An arginine on a loop, flanked by an aspartate and an isoleucine, marks this site on the swinepox virus deoxyuridine 5'-triphosphate nucleotidohydrolase. The binder is an antibody Fv. Every structure and outcome here is a prediction, with no laboratory measurement behind it.

Target: MSLYVKCVKLSNNAIIPNRSMSGSAGYDLYSAYSYTVKPYNRILVRTDICLMIPDKCYGRISPRSGLSLNYNIDIGGGVIDSDYRGEIGIVFINNGCSDFNIKVGDRIAQIIFERVEYPIMEEVKCLEDTERGNSGFGSSGM

Starting antibody: VH: QVQLVQSGAEVKKPGASVKVSCKAFGYTFIYYYIHWVRQAPGQGLEWVGWILTYDGKTNYAQKFQGRVTMTRDTSISTAYMELSRLRSDDTAVYYCAREDELSGTLDIWGQGTMVTVSS VL: DIQMTQSPSSVSASVGDRVTIACRASESVYIRFNWYQQRPGKAPQLLIYAADTLESGVPSRFSGSGSGTDFTLTINSLQPEDFATYYCQQNLRDPWTFGGGTKLEIK

Here is the predicted structure of the unmutated complex.
Amino acid sequence: MSLYVKCVKLSNNAIIPNRSMSGSAGYDLYSAYSYTVKPYNRILVRTDICLMIPDKCYGRISPRSGLSLNYNIDIGGGVIDSDYRGEIGIVFINNGCSDFNIKVGDRIAQIIFERVEYPIMEEVKCLEDTERGNSGFGSSGM
Amino acid sequence: QVQLVQSGAEVKKPGASVKVSCKAFGYTFIYYYIHWVRQAPGQGLEWVGWILTYDGKTNYAQKFQGRVTMTRDTSISTAYMELSRLRSDDTAVYYCAREDELSGTLDIWGQGTMVTVSS
Amino acid sequence: DIQMTQSPSSVSASVGDRVTIACRASESVYIRFNWYQQRPGKAPQLLIYAADTLESGVPSRFSGSGSGTDFTLTINSLQPEDFATYYCQQNLRDPWTFGGGTKLEIK
């Protein structure tokens, strides 16, 4: 009936991902350790969790919008495949000009669970023309 | 100096509305959630809700849904809480408090605004 | 909703005493757990966050412990300024909830 993501904690510092409010797309991801991220550097933030993501879904680790906007934080990589059983690590990028300090239990990213399709790739010689494809440049009044 | 300064005490009749302001000083307003917490005389702390100051998104405790509205004006670094259809049991001190996004703590509190609802 | 149950509701103690206050969450909050101090007539102030980390400027006679559902605030060698009301609070998810408070009074 309900879709489940199984989560294993690797330490007592780990916190299971959760949504702070029912309308949020993302589940908060928490740091299990303390870090200082120097300006223009990146680190791997350990969460001490492992996830079992359902088939036909993947996890996308995303920045928290407030951290991106206000502190110039970004997330590298971030695709977690449904068959991945390793520790979830967050590639945390400080694009700001000041040190960024992370403490145990801090909410430093989010994970969004998304459905995905696996189409068969078909190579063709050309794509079918469309009204849009031909008219795009013609409408600019050349 | 980092601080939150709230509007003055209010006396209201049942059925009226009250709007409390909370002005931020000494920090970048849009980096932080603002929470509202109330305390009836001689009672404990009761969470009312929060507003995310940069986009105005809110979340309210179920008890206040439909009666509370939280807003902000980023140009003057001020958050507002309006409570409508006041009852005598809404008599309380209303606090605003700032939440650190990482730790989720209420690290700076306003001085409180007493709202008294009496006939 | 996560219910926070504090005990005791009040404590009488003397300057120099050791006091322990307990708080129990109705479900695991991991270490997303804080203590606040409220002196009479004042706003609450953050005391301890992440269960055991002292906020800047908080004296070392305060300590926090616990994880999951059971948490403890300990005050070693009480000082006159420590007579206040203490609240626990979970910040794992909305709605944020507070314990009922523990009033610490001078004996």
């Amino acid at each position: 009936m309900s879709l489940y993501v199984k989560c294993v904690k690797l330490s007592n510092n780990a916190i299971i991902p959760n949504r702070s409010m029912s309308g949020s797309a993302g589940y908060d991801l928490y740091s299990a350790y303390s870090y200082t991220v120097k300006p223009y550097n990146r680190i791997l933030v350990r969460t001490d969790i492992c996830l079992m993501i359902p088939d036909k879904c993947y996890g996308r680790i995303s920045p928290r919008s407030g951290l991106s906007l206000n502190y110039n934080i970004d997330i590298g990589g971030g695709v977690i495949d449904s068959d991945y059983r390793g520790e979830i690590g967050i590639v945390f990028i400080n694009n700001g000009c000041s040190d960024f300090n992370i403490k145990v239990g801090d909410r430093i990213a989010q994970i969004i669970f998304e459905r995905v399709e696996y189409p068969i790739m078909e190579e063709v010689k050309c794509l079918e023309d469309t009204e849009r494809g031909n008219s795009g440049f013609g409408s600019s009044g050349m | 100096q980092v601080q939150l300064v709230q509007s003055g005490a209010e006396v209201k009749k049942p059925g009226a509305s009250v709007k409390v302001s909370c002005k931020a000083f000494g920090y970048t307003f849009i980096y932080y959630y603002i929470h509202w917490v109330r305390q009836a005389p001689g009672q404990g702390l009761e969470w009312v809700g929060w507003i995310l100051t940069y986009d105005g998104k809110t979340n309210y405790a179920q008890k206040f849904q439909g009666r509370v509205t939280m807003t902000r004006d980023t140009s003057i670094s001020t958050a507002y809480m309006e409570l409508s259809r006041l009852r005598s049991d809404d008599t309380a001190v209303y606090y605003c408090a700032r939440e650190d996004e990482l730790s989720g703590t209420l690290d700076i509190w306003g001085q409180g605004t007493m709202v008294t609802v009496s006939s | 909703d996560i219910q926070m149950t504090q005990s005791p509701s009040s404590v009488s103690a003397s300057v120099g005493d050791r006091v322990t206050i307990a708080c129990r969450a109705s479900e695991s909050v991991y270490i997303r757990f804080n203590w606040y101090q409220q002196r009479p007539g004042k706003a609450p102030q953050l005391l301890i966050y992440a269960a055991d980390t002292l906020e800047s400027g908080v004296p070392s006679r305060f300590s926090g412990s616990g994880s999951g559902t059971d948490f403890t605030l300990t005050i070693n060698s009480l000082q006159p300024e420590d007579f206040a009301t203490y609240y626990c609070q979970q910040n794992l998810r909305d709605p944020w909830t507070f314990g009922g408070g523990t009033k610490l009074e001078i004996k």

Heavy-chain and light-chain residues carry the prefixes H: and L:, and target residues carry none. Numbering is sequential along each chain. Each mutant is made from the incumbent, the best design so far, and compared with it.

L:Ile31, in CDR-L1, rests against Val104. Does L:I31H compromise recognition of the target?

Yes, predicted recognition is badly compromised. No reliable pose emerges, so it is only an inference that a polar ring suits this hydrophobic contact poorly.

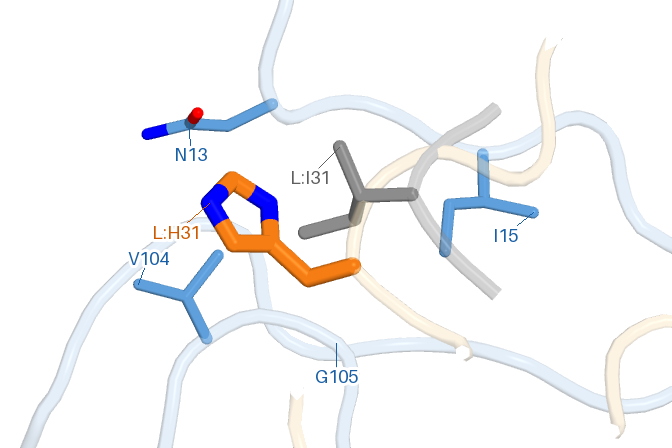
L:I31H near Ile15 and Val104, with the old side chain gray, the new one orange and target residues blue. These views use one predicted model apiece and draw its polar contacts as dashes; the description keeps to bonds found in a majority of the models.

H:Tyr54 touches Ser65 and Leu69, H:Leu102 nestles against Leu67, Phe100 and Ile108, the H:Ser103 backbone hydrogen-bonds to Asp106, and L:Tyr49 meets Lys103. Is H:Y54L/H:L102K/H:S103Y/L:Y49E a gain or a loss for binding?

Seemingly a large loss, as modelled, with no dependable pose. Placing lysine among hydrophobic residues may be costly, but no change is tested alone.

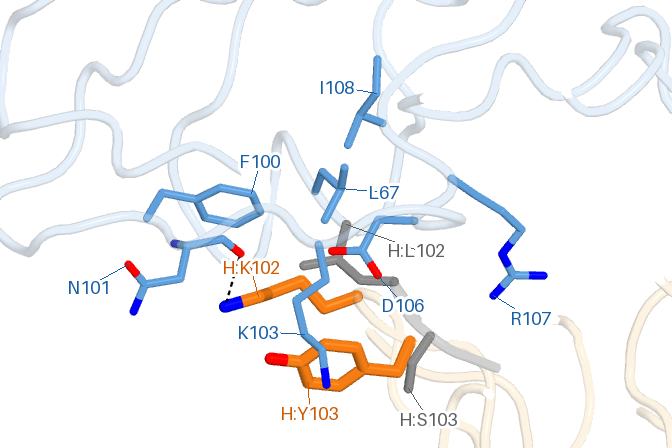
H:L102K/H:S103Y with Leu67, Phe100, Asp106 and Arg107.

H:Tyr31 lies against Asn70, and L:Tyr30 covers Lys9, Ile15 and Ile16. L:Ile31 contacts Val104, which L:Ala50 only grazes. Does H:Y31N/L:Y30M/L:I31T/L:A50W leave binding unchanged?

No, predicted binding falls sharply. The antibody's placement becomes uncertain, so contacts cannot show which change is responsible.

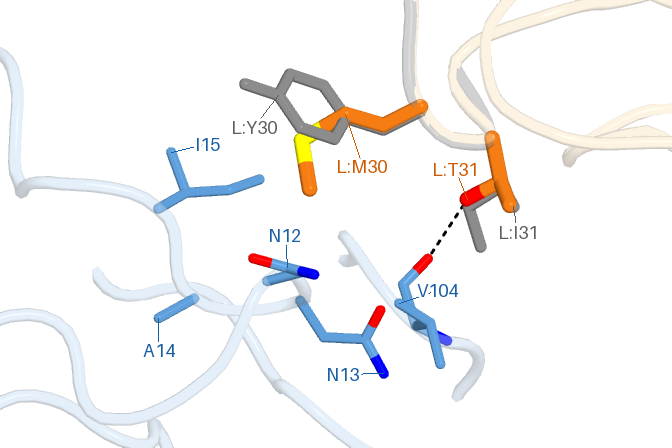
L:Y30M/L:I31T near Asn13, Ile15 and Val104, with the old binder overlaid on the new pose.

In CDR-H3, H:Glu101 forms a salt bridge with Arg64 and H:Ser103 bonds to Asp106. Elsewhere, H:Lys57 touches Met21 and L:Leu92 touches Asn18. Is H:K57M/H:E101D/H:S103Y/L:L92I a stronger binder than the incumbent, or a weaker one?

A far weaker one in prediction, without a trustworthy pose. Both mutants containing H:S103Y fare badly, which casts suspicion on bulk there without proving it responsible.

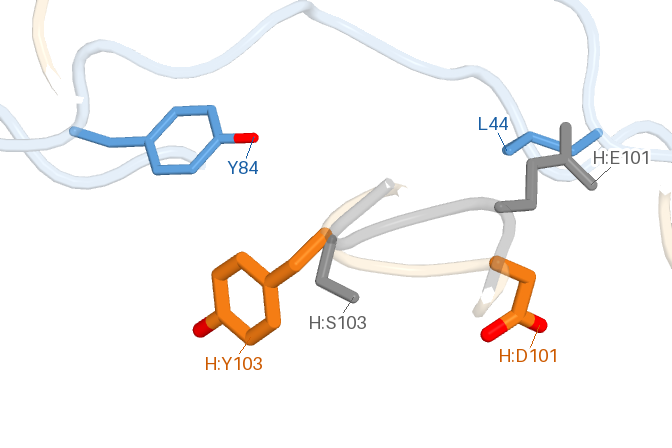
H:E101D/H:S103Y with Leu44 and Tyr84, the old binder superimposed on the new pose.

H:Tyr54, in CDR-H2, hydrogen-bonds to Ser65. L:Arg32 lies against the target's Ile15 and Tyr30 and bonds to the Gly105 backbone, close to the like-charged Arg107. Does H:Y54S/L:R32Y affect binding?

It seems to: computed binding weakens greatly, and the pose is unresolved. Lost packing and hydrogen bonds may outweigh any relief from charge repulsion.

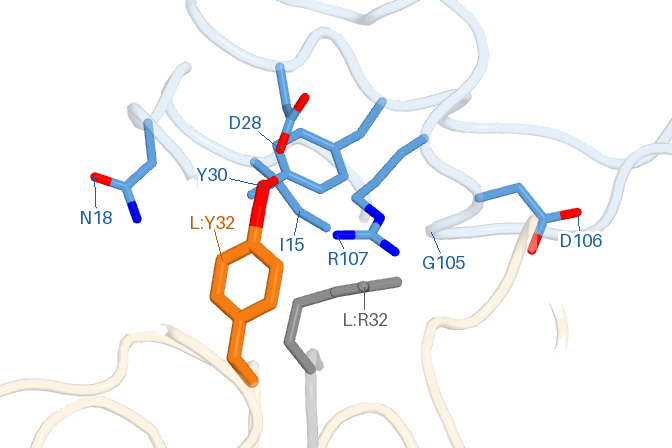
L:R32Y among the target's Ile15, Tyr30, Gly105 and Arg107.

H:Ile30 and H:Tyr32 brush Asn70 and Tyr71 respectively, H:Glu101 pairs with Arg64, and L:Tyr30 spans Lys9, Ile15 and Ile16. Does H:I30Y/H:Y32M/H:E101M/L:Y30V compromise recognition?

No, predicted recognition is about the same, and the starting design remains the incumbent. H:Tyr30 reaches Leu69, H:Met32 makes no lasting contact, and L:Val30 keeps only Ile15. H:Met101 bonds through its backbone to Arg64 and Arg107, suggesting that the salt bridge is dispensable or compensated for.

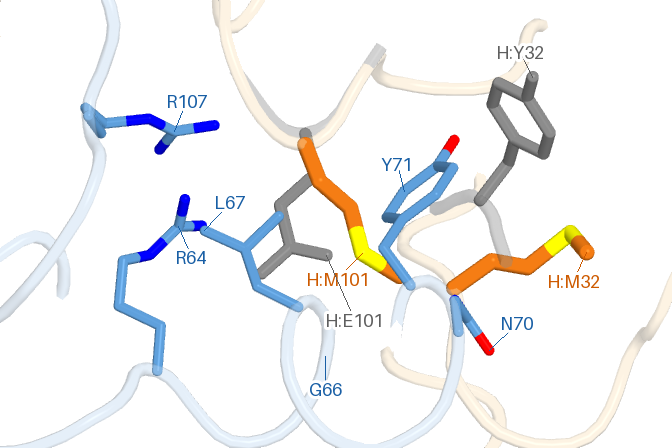
H:E101M/H:Y32M beside Arg64, Gly66, Asn70 and Tyr71.

L:Leu92, in CDR-L3, packs only against Asn18. Would you call L:L92F a gain or a loss?

A large predicted gain, and this mutant becomes the incumbent. L:Phe92 spreads across Ile15, Ile16 and Asn18, and its backbone bonds to Asn18. The broad ring probably covers this largely hydrophobic patch better than leucine, although hydrogen bonds to Gly105 and Ser20 disappear elsewhere.

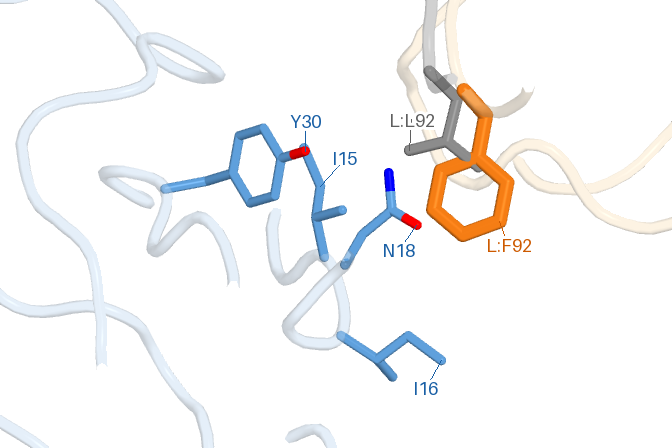
L:L92F with Ile15, Ile16 and Asn18.

H:Tyr31, in CDR-H1, now leans on Leu69 and Asn70. H:Leu102 contacts Leu67, Phe100 and Asp106 and bonds backbone to backbone with Arg107. Does H:Y31A/H:L102P leave binding unchanged?

No, modelled binding rises slightly, and both changes are kept. H:Ala31 retains Leu69 and bonds through its backbone to Asn70. H:Pro102 gives up Phe100 but preserves the other contacts. Proline may stiffen the loop usefully, though either change could be responsible.

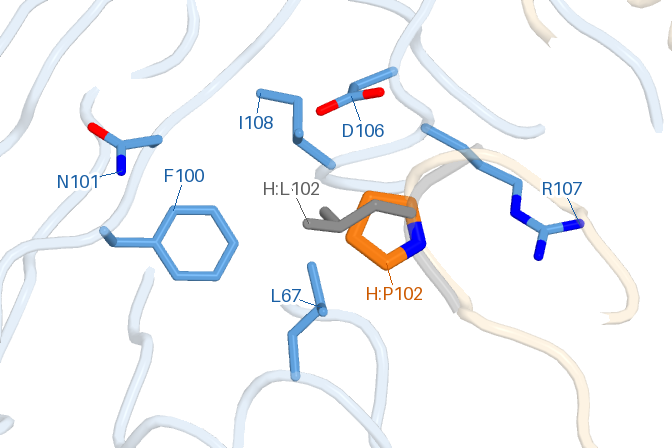
H:L102P beside Leu67, Phe100, Asp106 and Arg107.

H:Ala31 meets Leu69 and Asn70, H:Glu101 still pairs with Arg64, L:Arg32 contacts the target's Ile15, Tyr30 and Gly105, and L:Asn91 has no stable partner. Which better describes H:A31V/H:E101Q/L:R32K/L:N91D, stronger or weaker?

Stronger, by prediction, and all four changes carry forward. H:Val31 packs against Gly66 and Leu69, H:Gln101 holds Arg64 by a backbone hydrogen bond, and L:Lys32 keeps the arginine's contacts. The L:Asp91 backbone bonds to Arg107, which loses its salt bridge with H:Glu99. A new negative charge near Arg107 and L:Lys32 may help, but the credit cannot be divided.

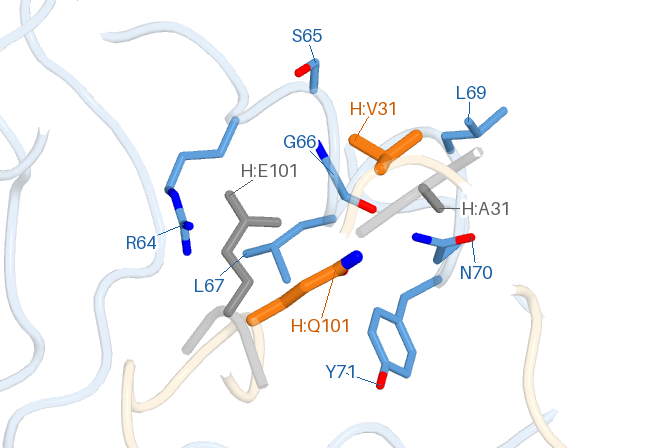
H:E101Q/H:A31V with Arg64, Gly66, Leu69 and Asn70.

H:Pro102 sits against Leu67 and Asp106, while L:Phe92 covers Ile15, Ile16 and Asn18. Does H:P102L/L:F92L affect how the antibody binds?

It appears to: predicted binding is much weaker. H:Leu102 regains Phe100, but L:Leu92 loses both isoleucines. Given the earlier effect of L:L92F alone, the missing ring is the likelier cause.

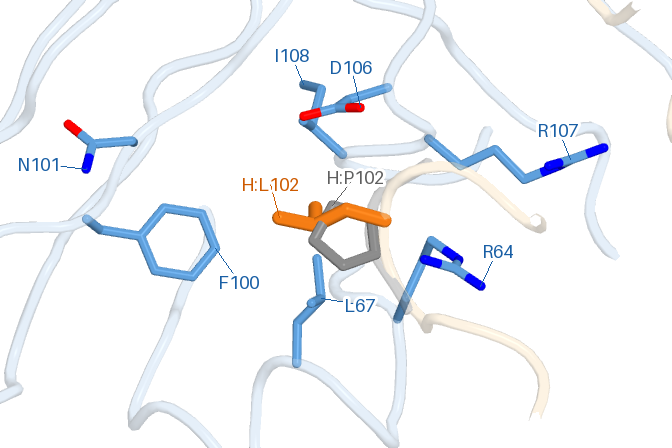
H:P102L near Leu67, Phe100 and Asp106.

H:Thr28 skims Asn70, and L:Asp94 touches Met21 while sharing a backbone hydrogen bond with Ser20. Does H:T28I/L:D94E compromise recognition?

Yes, modelled recognition suffers. H:Ile28 remains peripheral, and L:Glu94 keeps the old contacts while adding hydrogen bonds to Ser22. Meanwhile H:Lys57 loses its bond to Ser22, and H:Ser103 its bond to Arg107. This exchange does not clearly explain the decline.

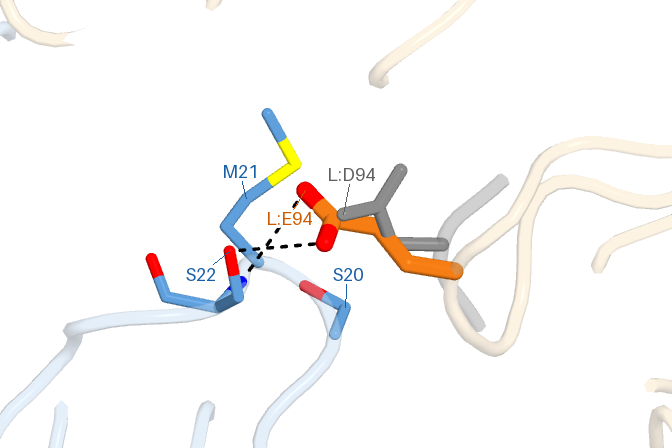
L:D94E alongside Ser20, Met21 and Ser22.

L:Tyr30 still lies across Lys9, Ile15 and Ile16. Is L:Y30E a gain or a loss, in your view?

Seemingly neither: the prediction is a wash, and tyrosine stays. L:Glu30 forms a salt bridge with Lys9, touches both isoleucines and bonds to the Ile16 backbone. The cost of stripping water from a carboxylate may cancel those additions.

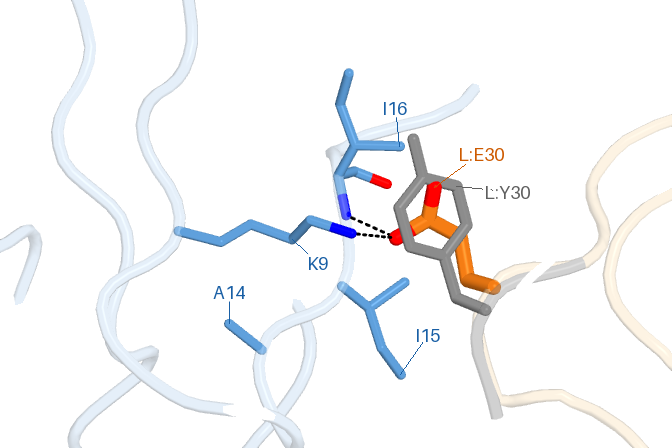
L:Y30E with Lys9, Ile15 and Ile16.

H:Gln101 contacts Arg64 and Gly66, and L:Phe92 rests on Ile15, Ile16 and Asn18. Does H:Q101E/L:F92L leave binding unchanged?

No, computed binding goes down. H:Glu101 recovers the Arg64 salt bridge, while L:Leu92 touches only Asn18. The restored charge pair apparently cannot make up for the lost aromatic packing.

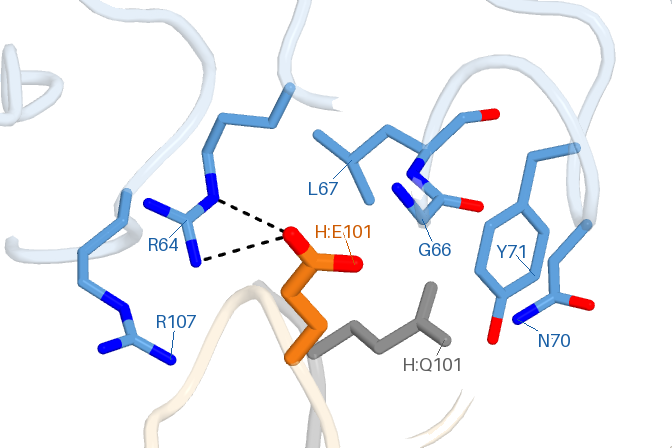
H:Q101E near Arg64, Gly66, Leu67 and Arg107.

H:Ile30 lightly touches Leu69 and Asn70, H:Val31 meets Gly66 and Leu69, H:Tyr33 lies against Met21, and H:Gln101 bonds to Arg64. Is H:I30L/H:V31A/H:Y33S/H:Q101E stronger or weaker than the incumbent?

Weaker, as predicted. H:Leu30 and H:Ala31 contact Asn70, H:Ser33 lets go of Met21, and H:Glu101 pairs with Arg64 again. Reduced packing by the smaller side chains may contribute, though no single change can be blamed.

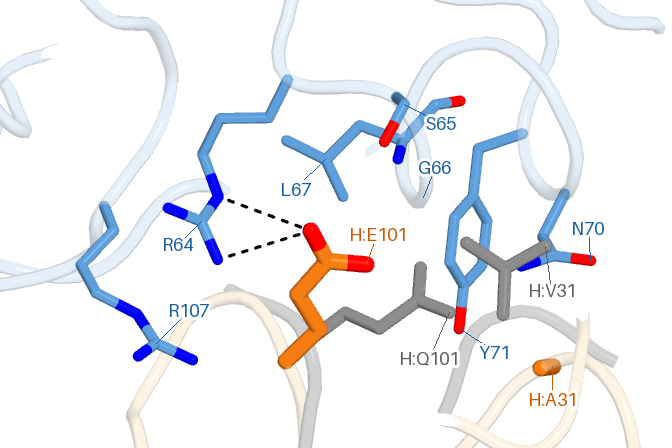
H:Q101E/H:V31A beside Arg64, Gly66 and Asn70.

The best design overall carries H:Y31V/H:E101Q/H:L102P/L:R32K/L:N91D/L:L92F and is predicted to bind far better than the start.

Its sequence: VH: QVQLVQSGAEVKKPGASVKVSCKAFGYTFIVYYIHWVRQAPGQGLEWVGWILTYDGKTNYAQKFQGRVTMTRDTSISTAYMELSRLRSDDTAVYYCAREDQPSGTLDIWGQGTMVTVSS VL: DIQMTQSPSSVSASVGDRVTIACRASESVYIKFNWYQQRPGKAPQLLIYAADTLESGVPSRFSGSGSGTDFTLTINSLQPEDFATYYCQQDFRDPWTFGGGTKLEIK

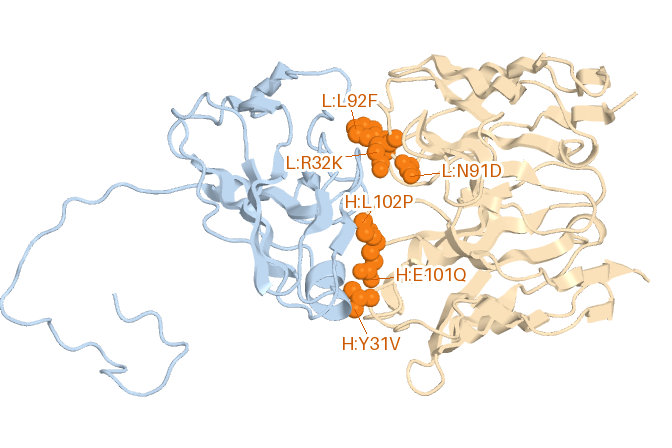
The final complex, with the target pale blue, the binder pale orange and side chains that differ from the start as orange spheres.

The predictions most clearly favor an aromatic ring at L:92, where phenylalanine covers Ile15, Ile16 and Asn18. In the favored design, Arg107 is held by backbone hydrogen bonds from H:Pro102, H:Ser103 and L:Asp91, and Met21 meets the aromatic H:Tyr33, H:Trp50 and L:Trp96. A compact hydrophobic residue at H:31, neutral glutamine at H:101, proline at H:102, lysine at L:32 and aspartate at L:91 are favored too, but only as parts of combined changes. L:30 accepts tyrosine or glutamate.

The predictions argue against histidine at L:31 and a return to leucine at L:92, and less certainly against lysine at H:102, tyrosine at H:103 or replacing H:Tyr54. Mutants that add a salt bridge to Lys9 or Arg64 bring no predicted improvement, so hydrophobic coverage and backbone hydrogen bonds look like the better priorities.